# A nanobody against a TF-B3 domain, one variant at a time

The surface covered by this nanobody was a patch of strands and loops, edged by a short stretch of helix, on a TF-B3 domain-containing protein from Rosaceae. It offered aromatic and aliphatic side chains for packing, scattered charges, and backbone groups open to hydrogen bonding.

Target sequence: MERCEKELSPSDVNQRLAVTKGMLEFLPPIDPEHDVPVRVLDEMGKVYVFYLSCRQGKHRKPVFQSKQWRVFVKERGIAAGDVIYLWAEENAFHQTQYRIALLKMLFS

Starting nanobody: QLQLVESGGGLVQAGGSLRLSCTASGSTYQMGWFRQGPGKEREFVAYINIIIDITYYADSVKGRFTISRDNAKNTLYLQMNSLKSEDTAVYYCAAISVEDGKFAVWGKGTRVTVSS

This is the structural model for those sequences.
Amino acid sequence: MERCEKELSPSDVNQRLAVTKGMLEFLPPIDPEHDVPVRVLDEMGKVYVFYLSCRQGKHRKPVFQSKQWRVFVKERGIAAGDVIYLWAEENAFHQTQYRIALLKMLFS
Amino acid sequence: QLQLVESGGGLVQAGGSLRLSCTASGSTYQMGWFRQGPGKEREFVAYINIIIDITYYADSVKGRFTISRDNAKNTLYLQMNSLKSEDTAVYYCAAISVEDGKFAVWGKGTRVTVSS
């Protein structure tokens, strides 16, 4: 399964995750009226639920909303320049349809 | 409490090869090698995320060094080929534990000397 890679920007770390076109190929469809839950299993065996949304407006881009995304960022100690990998992979035990993994670029 | 023990350092002629080992006492999700040459700052050599098998190398070692692991032995390797005098350094193993997730643990280092 191809893994979608993203080098994280300062806004991805401090605010929300801007979702890439590559990620949209396998994520659930955007719902203009509701936030879409995305259940993700990380490489440490922990489940996170991110909310996929695209706010109204001509130049709005889809995101994982800040509230849930920042929990993951804080728990893993993510900094700008770190790389995430996101891909589809079912796990019946955790009831997740997606995986996320991290490559830390600076060891602190 | 994660601990790392490096081995395999030594004296080798330029053009030669050497394999470093690092044994971890606990579960990790990312491990790597760093080095510090005489009078230099510590620098990155190679990373591996051992869960998804993604590797990343410093430009100065690409094509010459290979990072790998043996999950059964909880051991990280660095195969160093075509060694050059500028590879002379103390090599450190570093890892991020599954339990902590944020901070690296460092080994004490193993010395590699490349003679001309």

None of these binders was made or assayed, so structures and outcomes alike are predictions. Residues are numbered sequentially along each chain, not by an antibody scheme.

The target's strands supplied Y85, W87 and A101 to L103, and its helix supplied K74 to R76. Its loops added R3, E43, M44, G77 and a C-terminal tail beginning at K104. All substitutions were in the binder, and each variant was compared with the parent sequence, meaning the best design up to that point.

## CDR2 and the target's strands

I52V, in the binder's second complementarity-determining region (CDR2), was computed to be favorable. Isoleucine had packed against target W87 and A101 while its backbone hydrogen-bonded to target R3. Valine, one carbon smaller, kept the R3 bond and the W87 contact but no longer reached A101.

Elsewhere, binder Y47 gained contact with target L103, binder V98 left target M44, and binder K102 lost its hydrogen bond to the backbone of target K74. The smaller side chain may have let the interface settle differently, though the contacts gave no clear reason for the gain. I52V was carried into the parent sequence.

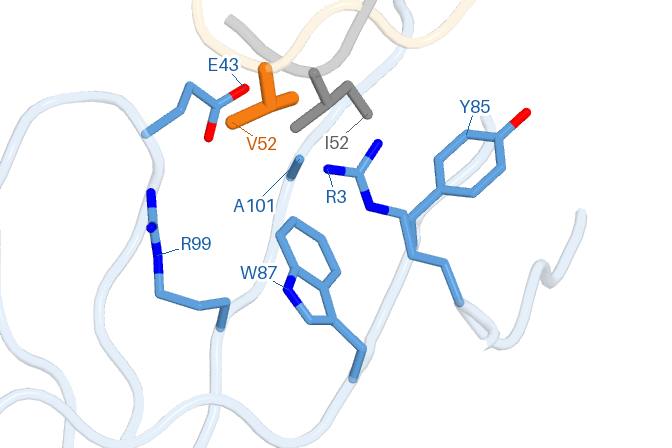
I52V, with the old side chain in gray, the new one in orange, and target residues including R3, W87 and A101 in blue. In every panel, a dashed line is a polar contact in that particular model; the text counts only contacts that most of the models share.

The combination of N49H, I54R and Y56W, all along CDR2, was computed to be about neutral. Histidine preserved the hydrogen bonds that N49 had made to target E43 and the backbone of target L102, and added packing on E43 and L103. Arginine exchanged the packing of I54 on target R3, Y85 and W87 for a salt bridge with target E5 and a hydrogen bond to Y85. Tryptophan covered target L103 and M105, as Y56 had.

Binder Y29 also moved from target M44 to E43 and R76, and binder V52 lost its backbone bond to target R3. Gains and losses may have cancelled, and none of these substitutions was kept from this variant.

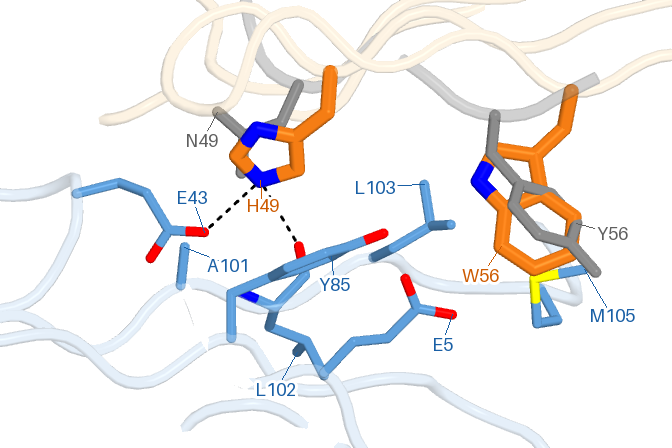
N49H and Y56W, shown with target residues including E43, L102, L103 and M105.

## CDR1 and CDR3 beside the target's loops and helix

For Y29F, in CDR1, the computed outcome was essentially no change. Phenylalanine rested against target M44 just as tyrosine had. Methionine packs well against aromatic rings, and the result suggested that the hydroxyl added little in this setting. The parent sequence kept Y29.

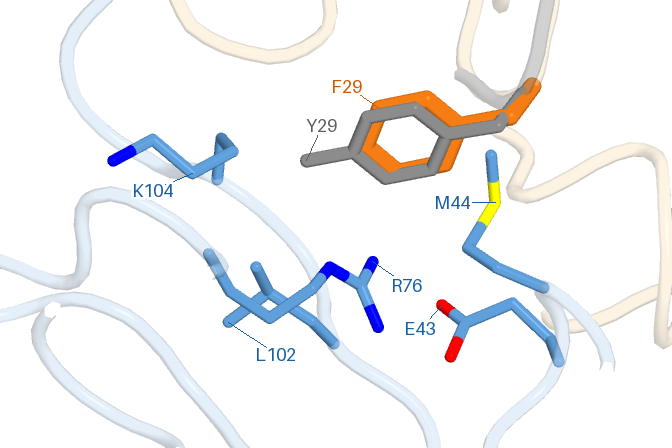
Y29F beside target E43, M44 and R76.

F103P, in CDR3, was computed to be strongly unfavorable. Binder F103 had held no steady contact with the target, yet the proline variant could not be placed with confidence, so lost contacts did not explain the result. Proline restricts the backbone and removes its amide hydrogen, which may have distorted the loop.

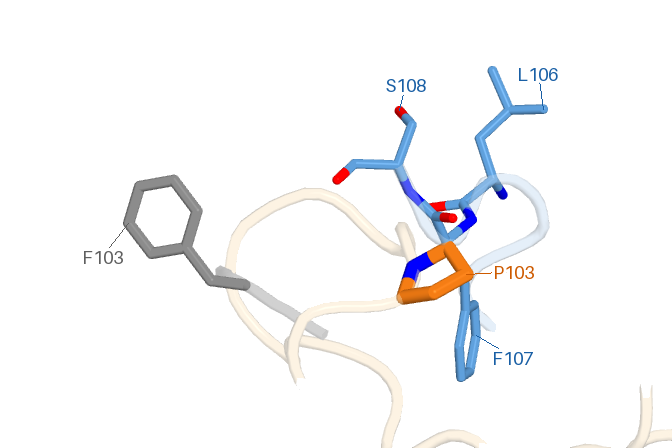
F103P laid onto the pose of the parent sequence, near target L106, F107 and S108.

Next door, K102R made little computed difference and was not adopted. Lysine had packed against target G77, just past the helix, whereas arginine only grazed target K74 and G77. Both side chains are long, flexible and positive, and this edge of the interface seemed indifferent to the choice.

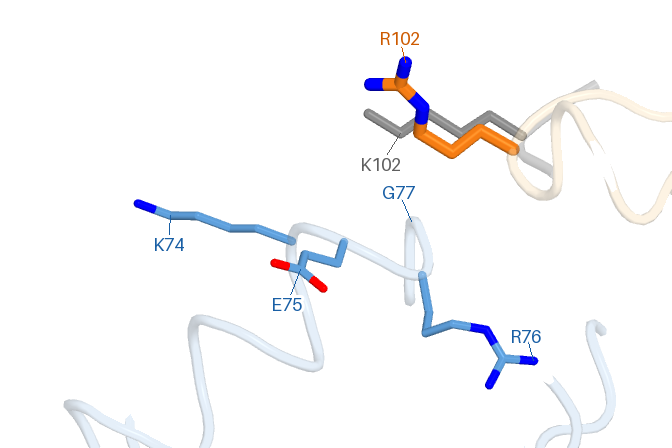
K102R alongside target K74, E75, R76 and G77.

## CDR1 and CDR2 around target R3, E43 and L103

The CDR2 substitution D53F was computed to be unfavorable by a wide margin. Aspartate had only brushed target R3, but with phenylalanine no reliable binding pose emerged. So slight a contact explained little. The aspartate may have supported the turn of the loop, or offered a useful negative charge near the arginine.

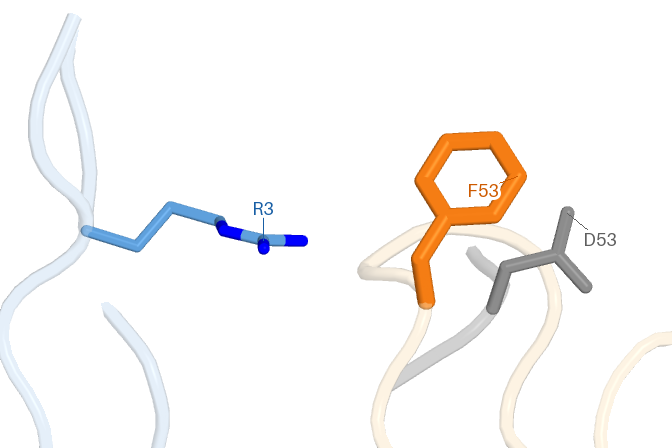
D53F next to target R3.

Together, Q30N in CDR1 and N49I and V52I in CDR2 were computed to be highly unfavorable. In the parent sequence, binder Q30 had hydrogen-bonded to the backbone of target K104, binder N49 to target E43 and the L102 backbone, and binder V52 had packed on target W87. The variant shortened one polar side chain, made the other nonpolar and restored the starting residue at 52. Its placement was uncertain, and this result alone could not assign the blame.

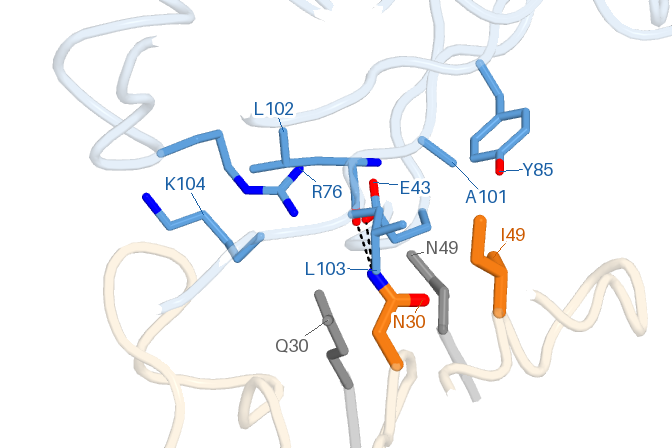
Q30N and N49I with target residues including E43, L102, L103 and K104.

On its own, N49V was computed to be roughly neutral. Valine gave up the hydrogen bonds to target E43 and L102 and packed on target L103 instead. Binder Y29 left target M44 for E43 and R76, hydrogen-bonding to the arginine, while binder Q30 and I54 lost packing on target K104 and R3, respectively. The polar contacts at 49 thus appeared replaceable, perhaps because the new contacts compensated. N49 stayed in the parent sequence.

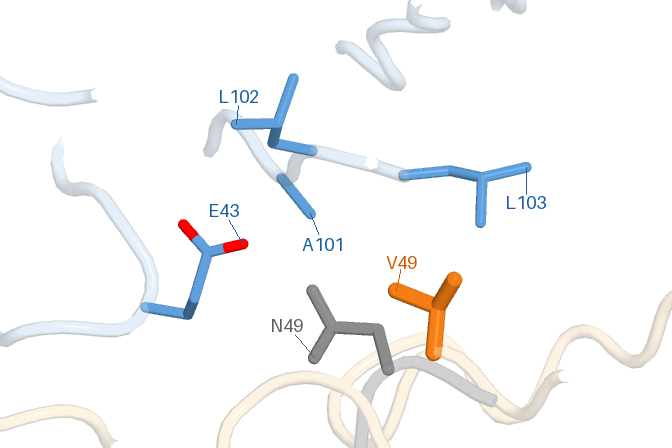
N49V among target E43, A101, L102 and L103.

## The target's C-terminal tail

A94W, at the base of CDR3, was computed to be unfavorable. Alanine had made no lasting target contact in the parent sequence, and tryptophan reached target L106. The added hydrophobic contact did not yield a better design, possibly because so large a ring crowded its neighbors or the target's tail.

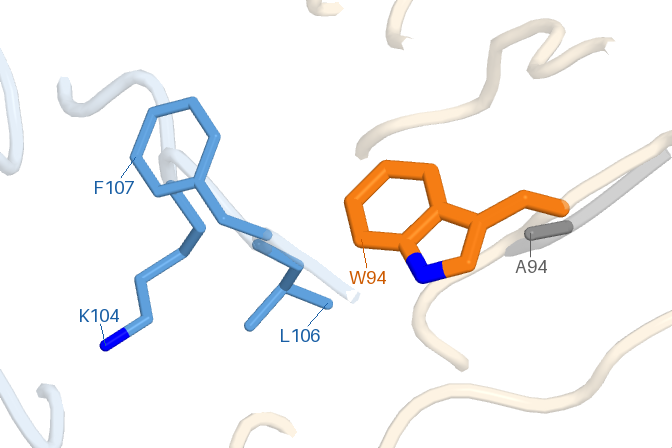
A94W with target K104, L106 and F107.

A variant carrying Y47H and I51T in the CDR2 region and I96E in CDR3 was computed to be very unfavorable. Binder Y47 had lain against target L103 and M105, I51 against target E43, and I96 against target K104. The variant had no dependable pose. Each substitution put a more polar side chain at a packing position, a plausible cost, but their effects could not be separated.

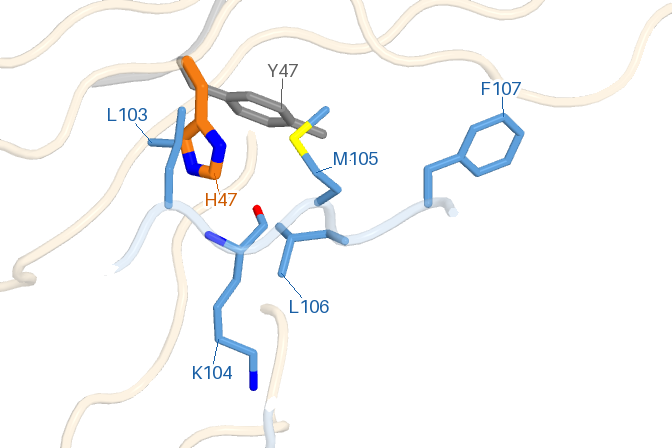
Y47H facing the target segment from L103 to F107.

Q30N alone was computed to be strongly unfavorable. Glutamine had packed on target L103 and K104 and hydrogen-bonded to the K104 backbone, whereas the asparagine variant found no convincing position on the target. Asparagine carries the same amide on a chain one methylene shorter, so reach was probably what mattered. This substitution would also have been enough to account for the earlier result with Q30N, N49I and V52I, although that did not clear the other two.

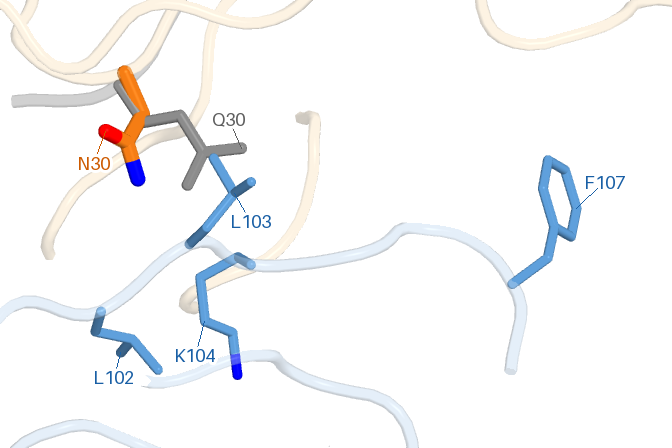
Q30N beside target L102, L103, K104 and F107.

## The target's E43 and M44 loop and neighboring strands

When Y29Q, I54V and A95S were combined, one in each CDR, the result was computed to be markedly unfavorable. Binder Y29 had contacted target M44, I54 had packed on target R3, Y85 and W87, and A95 had no regular partner on the target. No trustworthy complex was obtained. Loss of the ring, reduced packing at 54 or a disturbed CDR3 base could each have contributed.

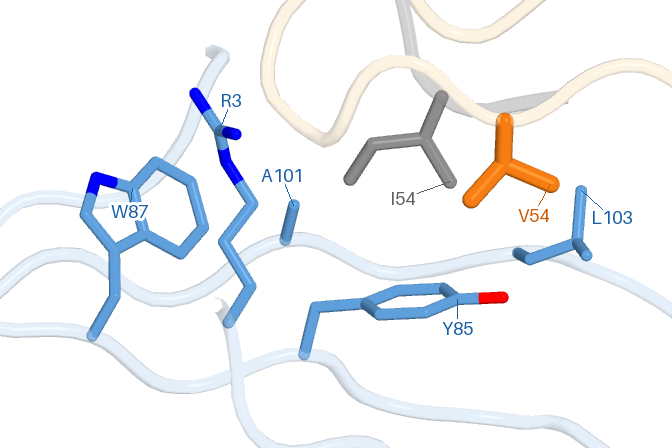
I54V with target residues including R3, Y85 and W87.

The single substitution Y29D was computed to be severely unfavorable. It removed the ring that had rested on target M44 and put a negative charge near target E43, and the pose became uncertain. Since phenylalanine had been tolerated here, lost aromatic packing, charge repulsion or both were reasonable explanations.

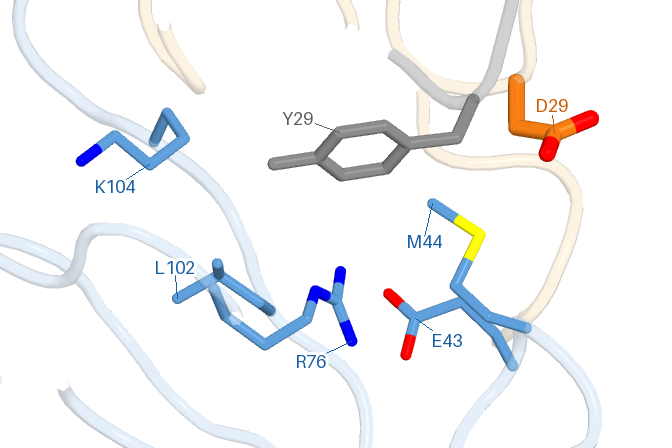
Y29D laid onto the pose of the parent sequence, near target E43, M44 and R76.

With N49W, the computed effect was large and unfavorable. Asparagine had bridged target E43 and the backbone of target L102, and the tryptophan variant could not be seated reliably. This position had accepted valine, and histidine in a combination, so the bulk of the indole seemed a likelier problem than the loss of hydrogen bonds.

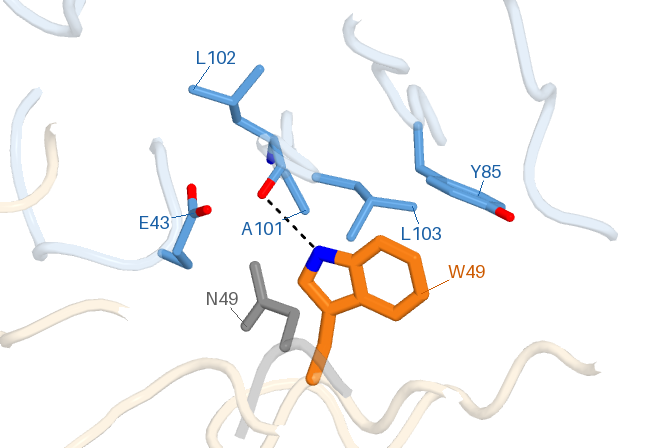
N49W among target E43, Y85, A101, L102 and L103.

Two residues along CDR2, I51Y was computed to be highly unfavorable. Isoleucine had packed against target E43, whose methylene groups offer a small nonpolar surface. With tyrosine there was no well-defined pose, perhaps because the long, rigid ring did not fit against the target's loop.

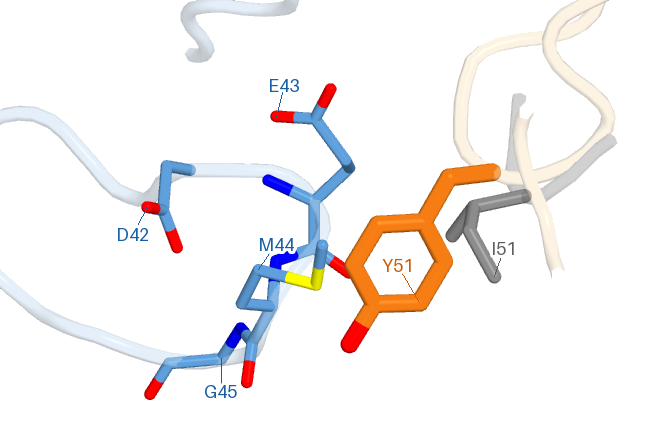
I51Y laid onto the pose of the parent sequence, beside target D42, E43, M44 and G45.

## CDR3 and its neighbors around target K104

I96D was computed to be strongly unfavorable. Isoleucine had packed on target K104, while aspartate made no persistent contact with the target. An acid beside a lysine might suggest a salt bridge, but none was seen. Most of a lysine side chain is hydrocarbon, and the binder had probably been using that part.

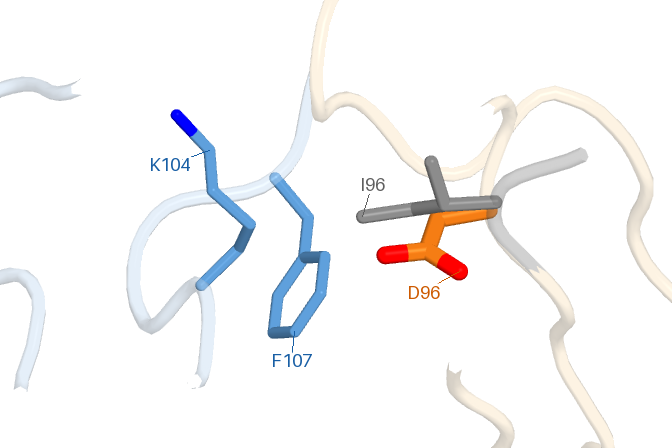
I96D near target K104 and F107.

Taken as a set, D53Y, I96F and K102H were computed to be very unfavorable. Binder D53 had lightly touched target R3, I96 had packed on target K104, and K102 on target G77. With rings at all these positions, the binding mode was unresolved. The earlier D53F result made D53Y a suspect, but none of the three was tested alone.

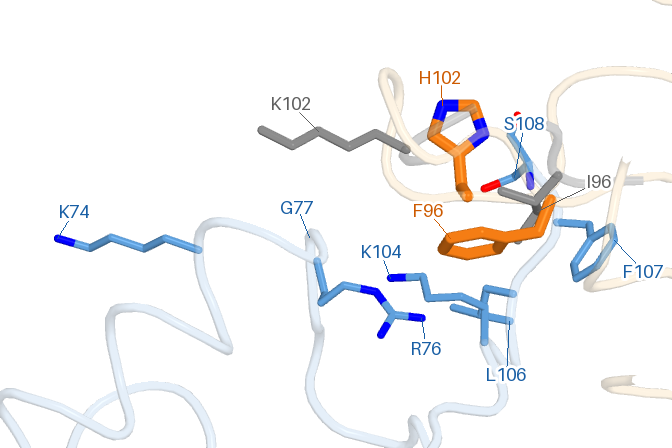
I96F and K102H laid onto the pose of the parent sequence, with target residues including G77, K104 and F107.

Y47W, I51V and I96L made a variant that was computed to be unfavorable. Tryptophan at 47 kept contact with target L103 but lost M105. Valine at 51 still packed on target E43, and leucine at 96 on target K104. Binder Q30 gained a hydrogen bond to the backbone of target L102 and lost its packing on K104. A poorer fit along the tail may have been responsible, though no single substitution could be blamed. The parent sequence still carried only I52V.

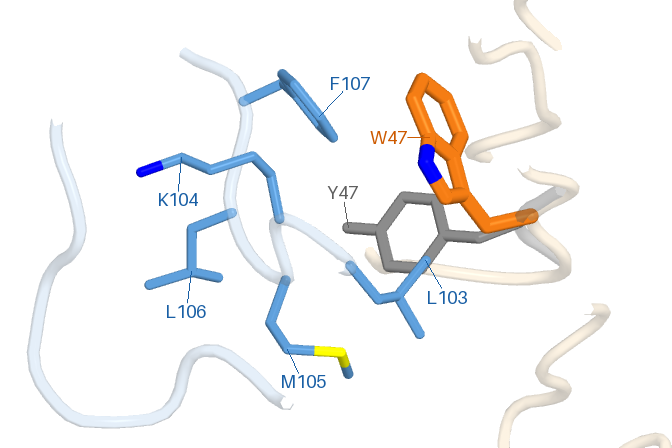
Y47W facing target residues including L103, K104 and M105.

## CDR2 between target E43 and W87

N49H, I51V and V52I, all in CDR2, were together computed to be favorable. Histidine retained the hydrogen bonds to target E43 and the L102 backbone and added packing on target E43 and L103, as a compact polar ring can. Valine at 51 stayed against E43. Isoleucine at 52 lost the backbone bond to target R3 but packed on target R3, Y85, W87 and A101, where valine had packed only on W87.

The pose shifted as well. Binder Y29 gained packing on target E43, R76 and L102, while binder Q30, Y47 and I54 lost contact with target L103, M105 and R3, respectively. Each substitution had appeared before in a neutral or unfavorable combination, so the gain could be credited only to the set. All three were carried forward.

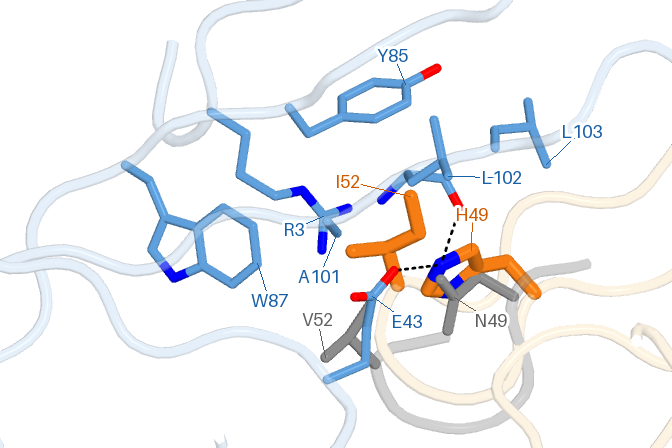
V52I and N49H with target residues including R3, E43, Y85, W87 and L103.

## The interface as a whole

That variant was the best design overall: QLQLVESGGGLVQAGGSLRLSCTASGSTYQMGWFRQGPGKEREFVAYIHIVIDITYYADSVKGRFTISRDNAKNTLYLQMNSLKSEDTAVYYCAAISVEDGKFAVWGKGTRVTVSS

Because position 52 had returned to isoleucine, it differed from the start only by N49H and I51V. It was computed to be far more favorable than the starting nanobody, although its interface was predicted with only moderate confidence. In the modelled complex, CDR2 spanned target E43 and the strands. Along the tail, binder F44, Y47 and Y56 packed on target F107, and binder Y47 and F103 on target L106.

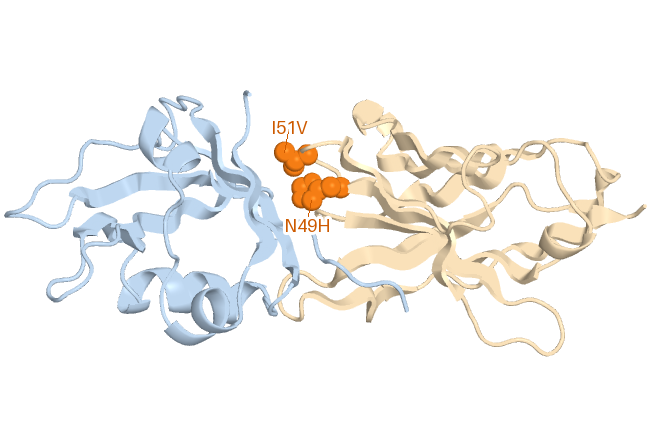
The whole final complex, with the target in pale blue, the binder in pale orange, and the side chains changed by N49H and I51V as orange spheres.

Around target E43 and M44, the predictions favored an aromatic ring at binder position 29, a compact residue at 49 and a small aliphatic one at 51, with H49 and V51 the best pairing seen. Over target Y85 and W87, they favored branched hydrophobic side chains at 52 and 54, and the best size at 52 may have depended on its neighbors. Along the tail, they favored glutamine at 30 to reach the backbone of target K104 and isoleucine at 96 to pack on that lysine, with tyrosines retained at 47 and 56.

The predictions argued against bulky aromatics at binder positions 49, 51, 53 and 94, aspartate at 29 or 96, a shorter amide at 30 and proline at 103. On this surface they favored closely fitted packing and hydrogen bonds to the target's backbone over added bulk or charge.